# An antibody Fv against an archaeal DjlA-domain protein

A methionine lay on a helix of the target, its flexible, nonpolar side chain flanked by an arginine next door and an aspartate one turn away. The target was an archaeal co-chaperone DjlA N-terminal domain-containing protein, possibly just one domain of it.

Target sequence: MGEIHITNLSSVSMNEGTLDTVGVFRGATTLALQDGHLDDQEMRILARLSHALRLEDGTPVRVYEDIMATRDSDPGRVITRSEAMLAYGQVLEAYCTISEPSQEAALLLSYMRAVFDINETEHREFVRSVDRHLEQVVHRNVAAQLRTTIDDAIELVTNPLQNLRIKK

Starting antibody Fv: VH: QITLKESGPTLVKPTQTLTLTCTFSGFSLSTSDVGISWIRQPPGKALEWLASIWGFGIFPNNPSLKSRLTVTKDTSKNQVVLTMTNMDPVDTATYYCARRGYDDDNDSYSMIWGQGTLVTVSS VL: DIQMTQSPSSLSTSVGDRVTITCRASQDISNRLAWYQQKPGKAPKLLIYAASNLQSGVASRFSGSGSGTDFTFTISSLQPEDVATYFCQQVKSVSLTFGQGTKLEIK

The predicted pose of the binder on its target:
């Protein structure tokens, strides 16, 4: 079975091989840069995403430089469903360790859910897994904040960017 | 215990290239959300950020110095290397490396500094 | 870049006096500000994180307040060992910026 090369396709769905590691990371990084600054919450989320996608050293900085230069990035490896689920879980866990997440961090989580097509049942399973892990640590208030933040992120996914309550 | 130590020449002639090594212990710079920053302080002056490198990749350098700076890492040796070209007497400063990372216990960003190394640039 | 303006640049006062140092950020950084103490020939030491939280092992006479753009660092009763330079650092952006520093001396 050969590899699918995806460049500019009008009919390819995200679940049929259009989703690649570099494209996902570039989308997340572009979103994080919308106010012109990266903050430490966004760096935490991007670091976890890079790890989950198994990006090679140097790829994150090249993507950043491509964005700043308004240059396309070469596509990466195609993401399997198993990889998407792993990446979402790791990003959600990183997000849940943030006691006061920014609107930008919440938007990153919303982006990841949309990109990986994470349905409500899957999302709830991830939240339960994170909640069980956190019940033994000082971040107990994160579970309630996570629920509120996730609800906001779900709304952003269904109405991209225009429904975000962040001011410019 | 986290420690960082800067090493390299203490005297450099104008136009030469400075190479400084940050050797650290007590953490890994693999694909983590931890970064190493290079910061300098001219005698009697404010601290100035030079460049950073994160384990998962490099994000921005100080734009006024970008063309002169290279930062690389060797995670197997727990080292980060700063290279700065075309040194000038105004670059005389104490150079620090520092660990930058989110501290889950404090729920906040923190920096842990090396002891610093003075680099004098003179003819 | 997020510019940090710190004042005063130097301060000379007596043991037991209250010391106040301010930092202003050029844009809203929420509570993302740290205060450091630096003694001559030494690396900076973290005193206050997240604008107002005392770092573990730091004396209770040190405190911080503020949010947004205006921040204040206070030593409630100056001690001889507090002679140092103090500076703020914004931690909102990974592009690091620092206050110019305040050299604190005892009269």
């Amino acid at each position: 079975m050969g590899e699918i090369h995806i460049t500019n396709l009008s009919s390819v769905s995200m679940n049929e091989g259009t989703l690649d590691t570099v494209g996902v990371f570039r989308g997340a990084t572009t979103l994080a840069l919308q106010d012109g600054h990266l903050d430490d919450q966004e760096m935490r989320i991007l670091a976890r995403l890079s790890h989950a996608l198994r990006l090679e050293d140097g790829t994150p900085v090249r993507v950043y430089e491509d964005i700043m230069a308004t240059r396309d990035s070469d596509p990466g490896r195609v993401i399997t469903r198993s990889e998407a689920m792993l990446a979402y879980g790791q990003v959600l866990e990183a997000y849940c360790t943030i006691s006061e997440p920014s609107q930008e961090a919440a938007l990153l989580l919303s982006y990841m859910r949309a990109v990986f097509d994470i349905n409500e049942t899957e999302h709830r399973e991830f939240v339960r897994s994170v909640d069980r892990h956190l019940e033994q640590v000082v971040h107990r208030n994160v579970a309630a904040q996570l629920r509120t933040t996730i609800d906001d992120a779900i709304e952003l996914v269904t109405n991209p960017l225009q429904n975000l309550r962040i001011k410019k | 215990q986290i420690t960082l130590k800067e090493s390299g020449p203490t005297l450099v002639k104008p136009t030469q290239t400075l190479t400084l090594t940050c050797t650290f212990s007590g953490f890994s710079l693999s694909t983590s959300d931890v970064g190493i920053s290079w910061i300098r302080q001219p005698p009697g002056k404010a601290l100035e950020w030079l460049a950073s490198i994160w384990g998962f990749g490099i994000f921005p350098n100080n734009p006024s110095l970008k063309s002169r700076l290279t930062v690389t890492k060797d995670t197997s040796k727990n080292q980060v290397v700063l290279t700065m070209t075309n040194m000038d007497p105004v670059d005389t400063a104490t150079y620090y490396c520092a660990r930058r990372g989110y501290d889950d216990d404090n729920d906040s960003y923190s920096m842990i500094w090396g002891q610093g190394t003075l680099v004098t640039v003179s003819s | 870049d997020i510019q940090m303006t710190q004042s005063p640049s130097s301060l000379s006062t007596s043991v037991g006096d209250r010391v106040t140092i301010t930092c202003r950020a050029s844009q809203d950084i929420s509570n993302r500000l740290a205060w450091y103490q630096q003694k001559p020939g030494k690396a900076p030491k973290l005193l206050i994180y997240a604008a107002s939280n005392l770092q573990s092992g730091v004396a209770s006479r040190f405190s911080g307040s503020g949010s947004g753009t205006d921040f204040t660092f206070t030593i409630s009763s100056l001690q001889p060992e507090d002679v140092a330079t103090y500076f703020c650092q914004q931690v909102k952006s990974v592009s690091l910026t620092f206050g110019q520093g305040t050299k604190l001396e005892i009269k």

Every structure here was computed, and every statement about binding was inferred from those models rather than measured. Numbering runs sequentially along each chain and follows no antibody scheme. The reference means the best design at the time, from which each mutant was made.

## The heavy-chain H1 and H2 loops and light-chain L3

Following heavy-chain G55Y, predicted affinity decreased relative to the starting design. Neither version could be placed on the target with confidence, so contacts could not explain the cost of a bulky ring at this CDR-H2 position. The starting design remained the reference.

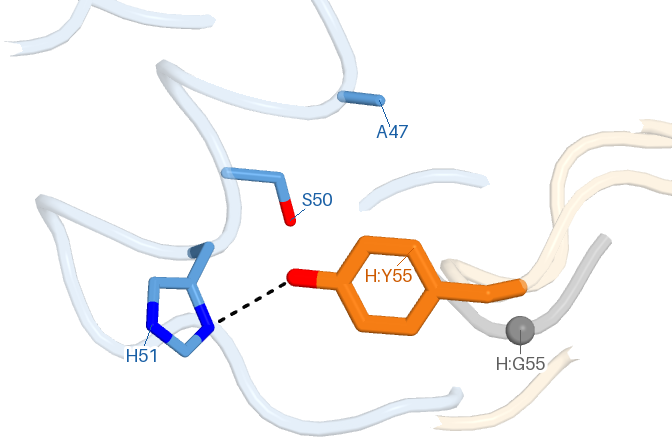
Heavy-chain G55Y is shown with the old side chain in gray, the new one in orange, and target A47, S50 and H51 in blue. Throughout, dashed lines are the polar contacts of just the one model drawn; the text follows the consensus of the predictions, so the two can differ.

Heavy-chain G35A raised predicted binding and was carried forward. The model now settled on a pose, although this CDR-H1 alanine made no consistent contact with the target. Alanine restricts the backbone more than glycine does, so it may have steadied the loop.

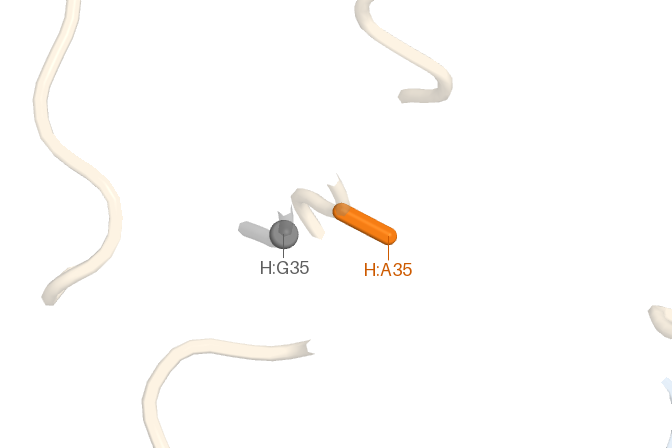
Heavy-chain G35A is shown with no target residue near enough to draw.

The prediction for light-chain V91Y was a gain, and this mutant became the reference. In CDR-L3, valine and tyrosine alike only grazed target D40, but the pose shifted. Heavy-chain W54 now rested against target R44, and heavy-chain F56 against target F25 and S50. Meanwhile, heavy-chain F59 left target V61, heavy-chain Y109 left target D40, and light-chain S93 left target H37. The tyrosine probably helped indirectly, by changing how the antibody sat.

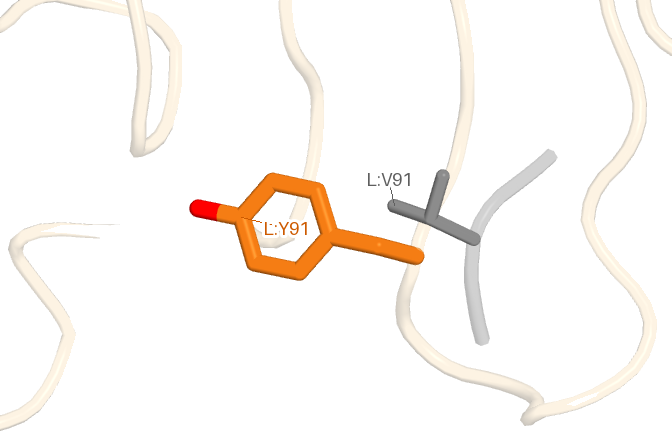
Light-chain V91Y is shown with no target residue in drawing range.

## Around target D40 and R44

With heavy-chain Y102K, computed affinity fell sharply. The CDR-H3 tyrosine had hydrogen-bonded to target D40 and lain against both it and target R44, whereas the mutant had no reliable pose. Lysine might seem a natural partner for aspartate, but it lacks the flat ring and may have been repelled by the arginine.

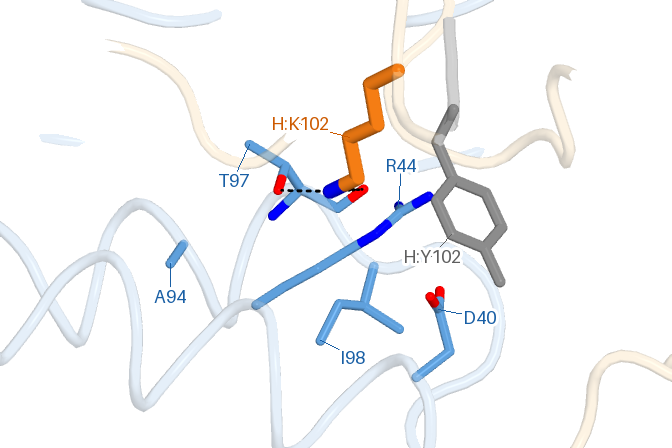
Heavy-chain Y102K is shown with target D40, R44, A94, T97 and I98.

Heavy-chain D33K greatly lowered predicted binding. The CDR-H1 aspartate had formed a salt bridge with target R44, and after the charge reversal the antibody could not be confidently placed. An attraction had probably become a repulsion.

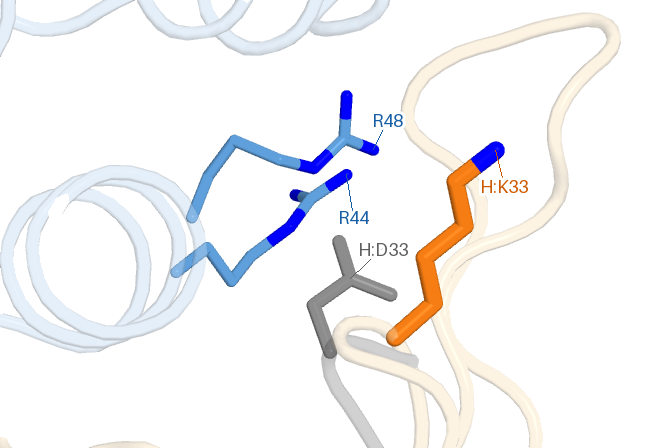
Heavy-chain D33K is overlaid on the reference pose beside target R44 and R48.

## The nonpolar patch and the acidic edge

The modelled result for heavy-chain F56Y was a large loss. This CDR-H2 phenylalanine had nestled among target F25, M43, L46, A47, S50 and P60, but tyrosine gave no dependable pose. The mostly nonpolar pocket may have lacked room for the added hydroxyl, which is also costly to bury without a well-placed partner.

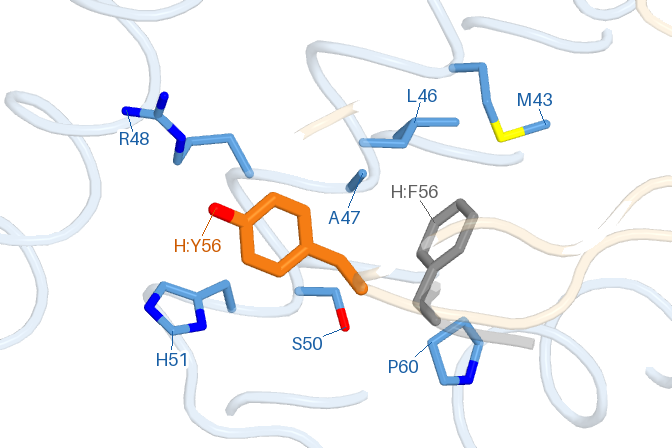
Heavy-chain F56Y is shown with target residues including M43, L46, A47, S50 and P60.

After light-chain K92H, predicted affinity decreased. This CDR-L3 position kept its backbone hydrogen bond to the backbone of target D40 but lost its salt bridge with target D39, as expected for a mostly uncharged histidine. Hydrogen bonds from light-chain R32 and V94 to the target backbone at E100 and L38, respectively, also disappeared. A new salt bridge from heavy-chain K73 to target D57 and a hydrogen bond from light-chain S30 to target E100 apparently did not compensate.

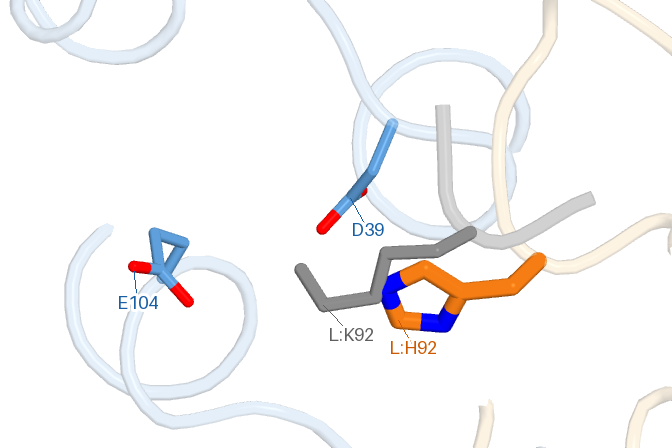
Light-chain K92H is shown with target D39 and E104.

Heavy-chain G57A lowered computed binding steeply. The CDR-H2 glycine had only brushed target V61, yet alanine left the pose uncertain. So light a contact did not explain the loss; the loop may have needed a backbone shape that glycine adopts most easily.

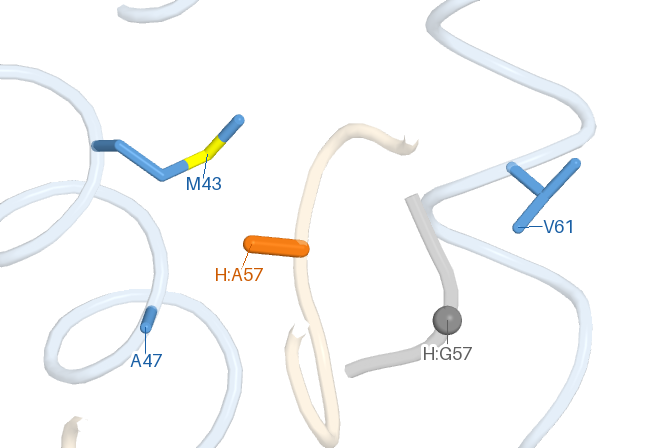
Heavy-chain G57A is overlaid on the reference pose near target M43, A47 and V61.

## The heavy-chain H3 loop and its neighbours

The prediction for heavy-chain R100K was a large gain, and the mutation was kept. Both arginine and lysine formed a salt bridge from CDR-H3 to target D40. Elsewhere, heavy-chain D105 came to rest against target V137, and light-chain S30 hydrogen-bonded to target E100. Lysine's smaller charged tip may have preserved the pairing while letting nearby loops fit better.

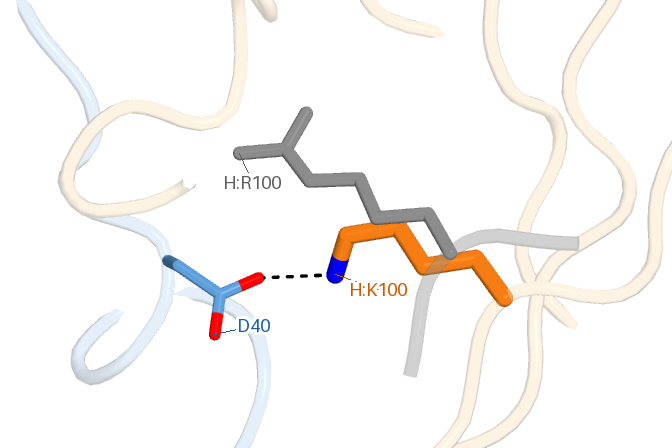
Heavy-chain R100K is shown with target D40.

Following heavy-chain S108D, predicted affinity increased, making this mutant the reference. Neither residue at this CDR-H3 position touched the target consistently, while heavy-chain S32 and N106 lost contact with target R48 and V142, respectively. The contacts did not account for the gain, though altered loop shape or longer-range electrostatics could have contributed.

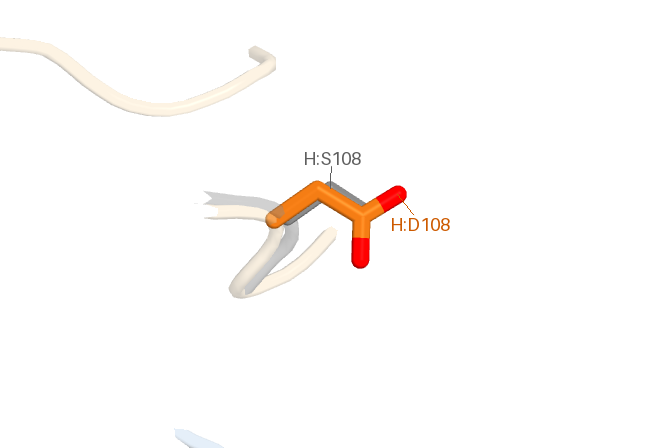
Heavy-chain S108D is shown with no target residue close enough to include.

Heavy-chain G55S kept predicted binding about steady and was not adopted. Glycine had made no lasting contact from CDR-H2, and serine just reached target A47. Heavy-chain D105 also came near the like-charged target E93. Together with the earlier tyrosine mutant, made in a different background, this suggested room for a small side chain but little reward for one.

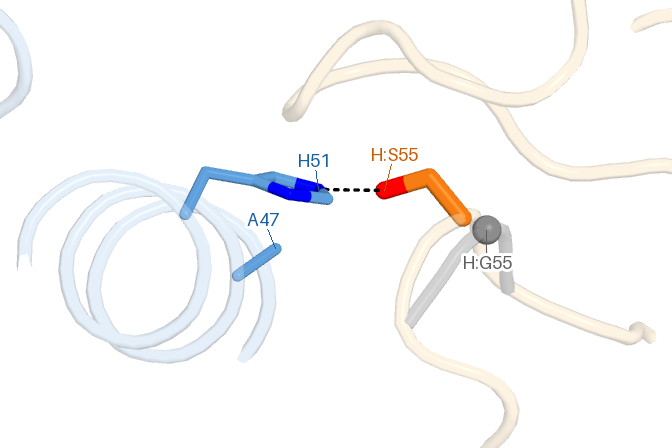
Heavy-chain G55S is shown with target A47 and H51.

The computed outcome for heavy-chain Y102W was a large loss. Tryptophan still lay against target D40 and R44, but the hydrogen bond to the aspartate was gone. Heavy-chain W54 gained contact with target D40, while heavy-chain D107 lost its packing against target S99. Since lysine had also fared badly here, the position seemed to need tyrosine's particular combination of ring and hydroxyl.

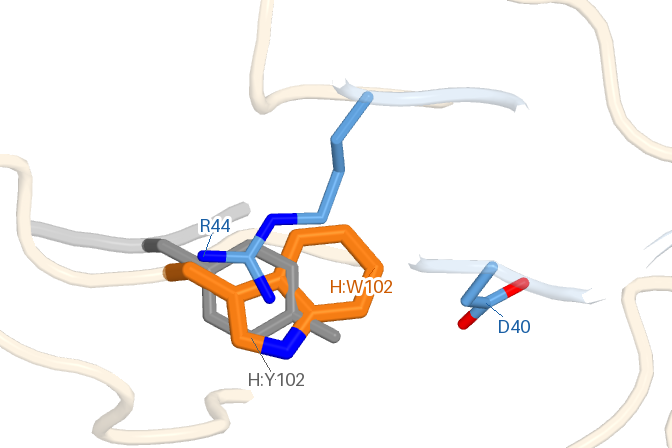
Heavy-chain Y102W is shown with target D40 and R44.

With light-chain Y91F, predicted affinity dropped sharply. Either ring only skimmed target D40, but without the hydroxyl, heavy-chain D107 no longer sat against target I98 and S99. Tyrosine had now outranked both valine and phenylalanine, perhaps because its hydroxyl helped support CDR-H3 from within the antibody.

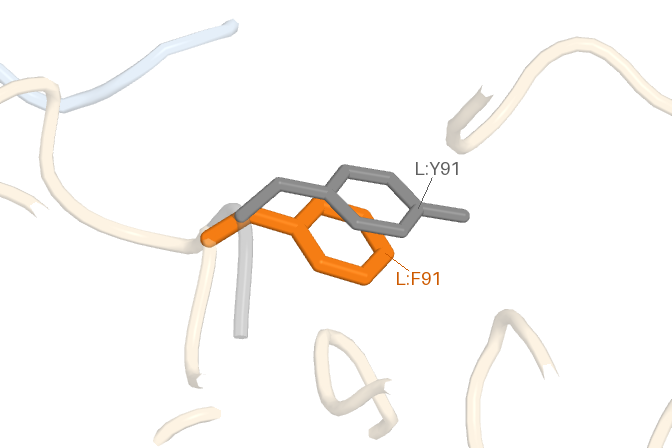
Light-chain Y91F is shown with no target residue near enough to draw.

## The tip of heavy-chain H2

Heavy-chain G57L greatly lowered modelled binding. Where glycine had scarcely met target V61, leucine pressed against target M43, L46, A47, S50 and P60. That surface had belonged to heavy-chain F56, which lost target F25, M43 and L46 and met target H51 instead. Leucine appeared to have displaced its neighbour and, like alanine, may have distorted a turn suited to glycine.

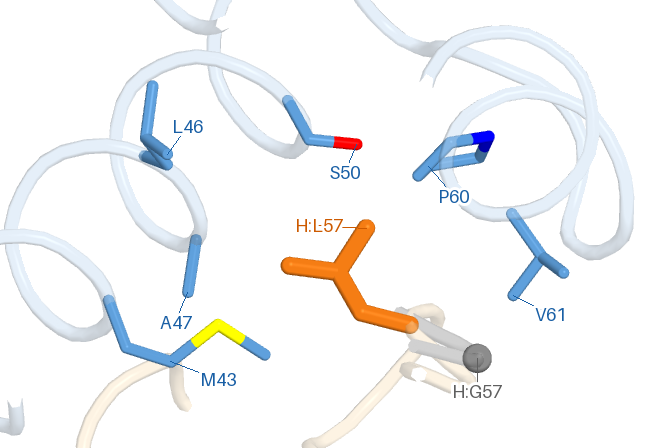
Heavy-chain G57L is shown with target M43, L46, A47, S50, P60 and V61.

The prediction for heavy-chain F56N was a large loss. Asparagine hydrogen-bonded to target S50 and still touched target P60, but gave up target F25, M43, L46 and A47. The pose shifted, and heavy-chain D33 gained a salt bridge with target R48 while heavy-chain D107 lost its bridge to target R44. Heavy-chain P60 and Y102 also lost their packing against target M43 and D40, respectively. A hydrogen bond seemed a poor exchange for a buried nonpolar ring.

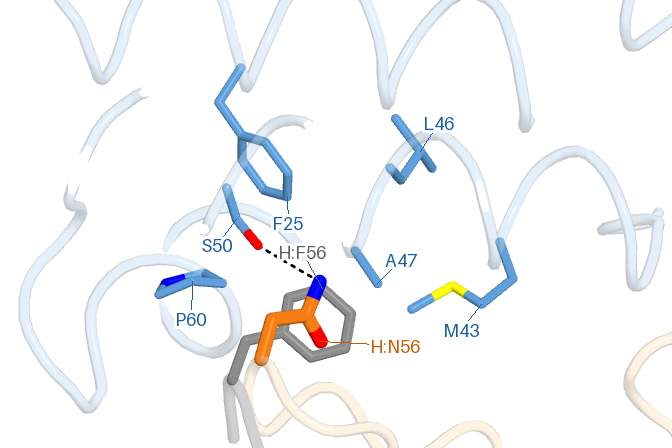
Heavy-chain F56N is shown with target F25, M43, L46, A47, S50 and P60.

## The whole interface

The best design combined heavy-chain G35A, R100K and S108D with light-chain V91Y. It had a confidently modelled interface and was predicted to bind far better than the start.

Final sequence: VH: QITLKESGPTLVKPTQTLTLTCTFSGFSLSTSDVAISWIRQPPGKALEWLASIWGFGIFPNNPSLKSRLTVTKDTSKNQVVLTMTNMDPVDTATYYCARKGYDDDNDDYSMIWGQGTLVTVSS VL: DIQMTQSPSSLSTSVGDRVTITCRASQDISNRLAWYQQKPGKAPKLLIYAASNLQSGVASRFSGSGSGTDFTFTISSLQPEDVATYFCQQYKSVSLTFGQGTKLEIK

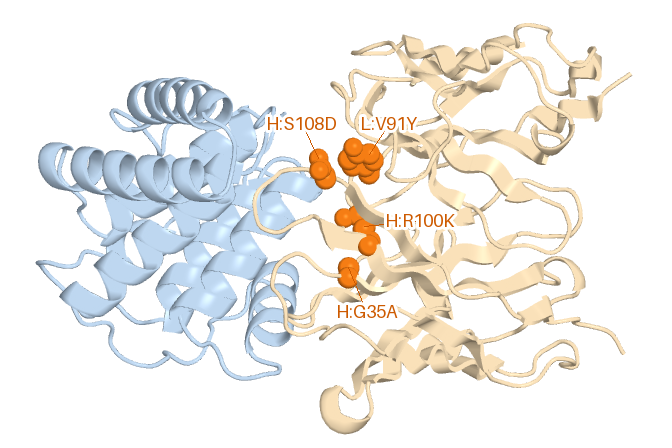
The final complex is shown with the target in pale blue, the binder in pale orange, and side chains that differ from the start as orange spheres.

On the patch around target M43, the predictions favored nonpolar side chains: phenylalanine at heavy-chain 56, with glycine beside it at 57. Heavy-chain W54, I58 and P60 and light-chain V94 also covered the methionine, though none was varied.

Around the target's charges, they favored lysine at heavy-chain 100 and tyrosine at heavy-chain 102 for target D40, and lysine at light-chain 92 for target D39. Target R44 paired with an acid, heavy-chain D107 in the final model. Alanine at heavy-chain 35, aspartate at heavy-chain 108 and tyrosine at light-chain 91 were preferred despite little or no direct contact.

The predictions argued against lysine at heavy-chain 33 or 102 near target R44, polar groups at heavy-chain 56, a bulky ring at heavy-chain 55, and even a methyl group at heavy-chain 57. They also disfavored swapping one aromatic for another at heavy-chain 56, heavy-chain 102 or light-chain 91, where each such exchange carried a large predicted cost.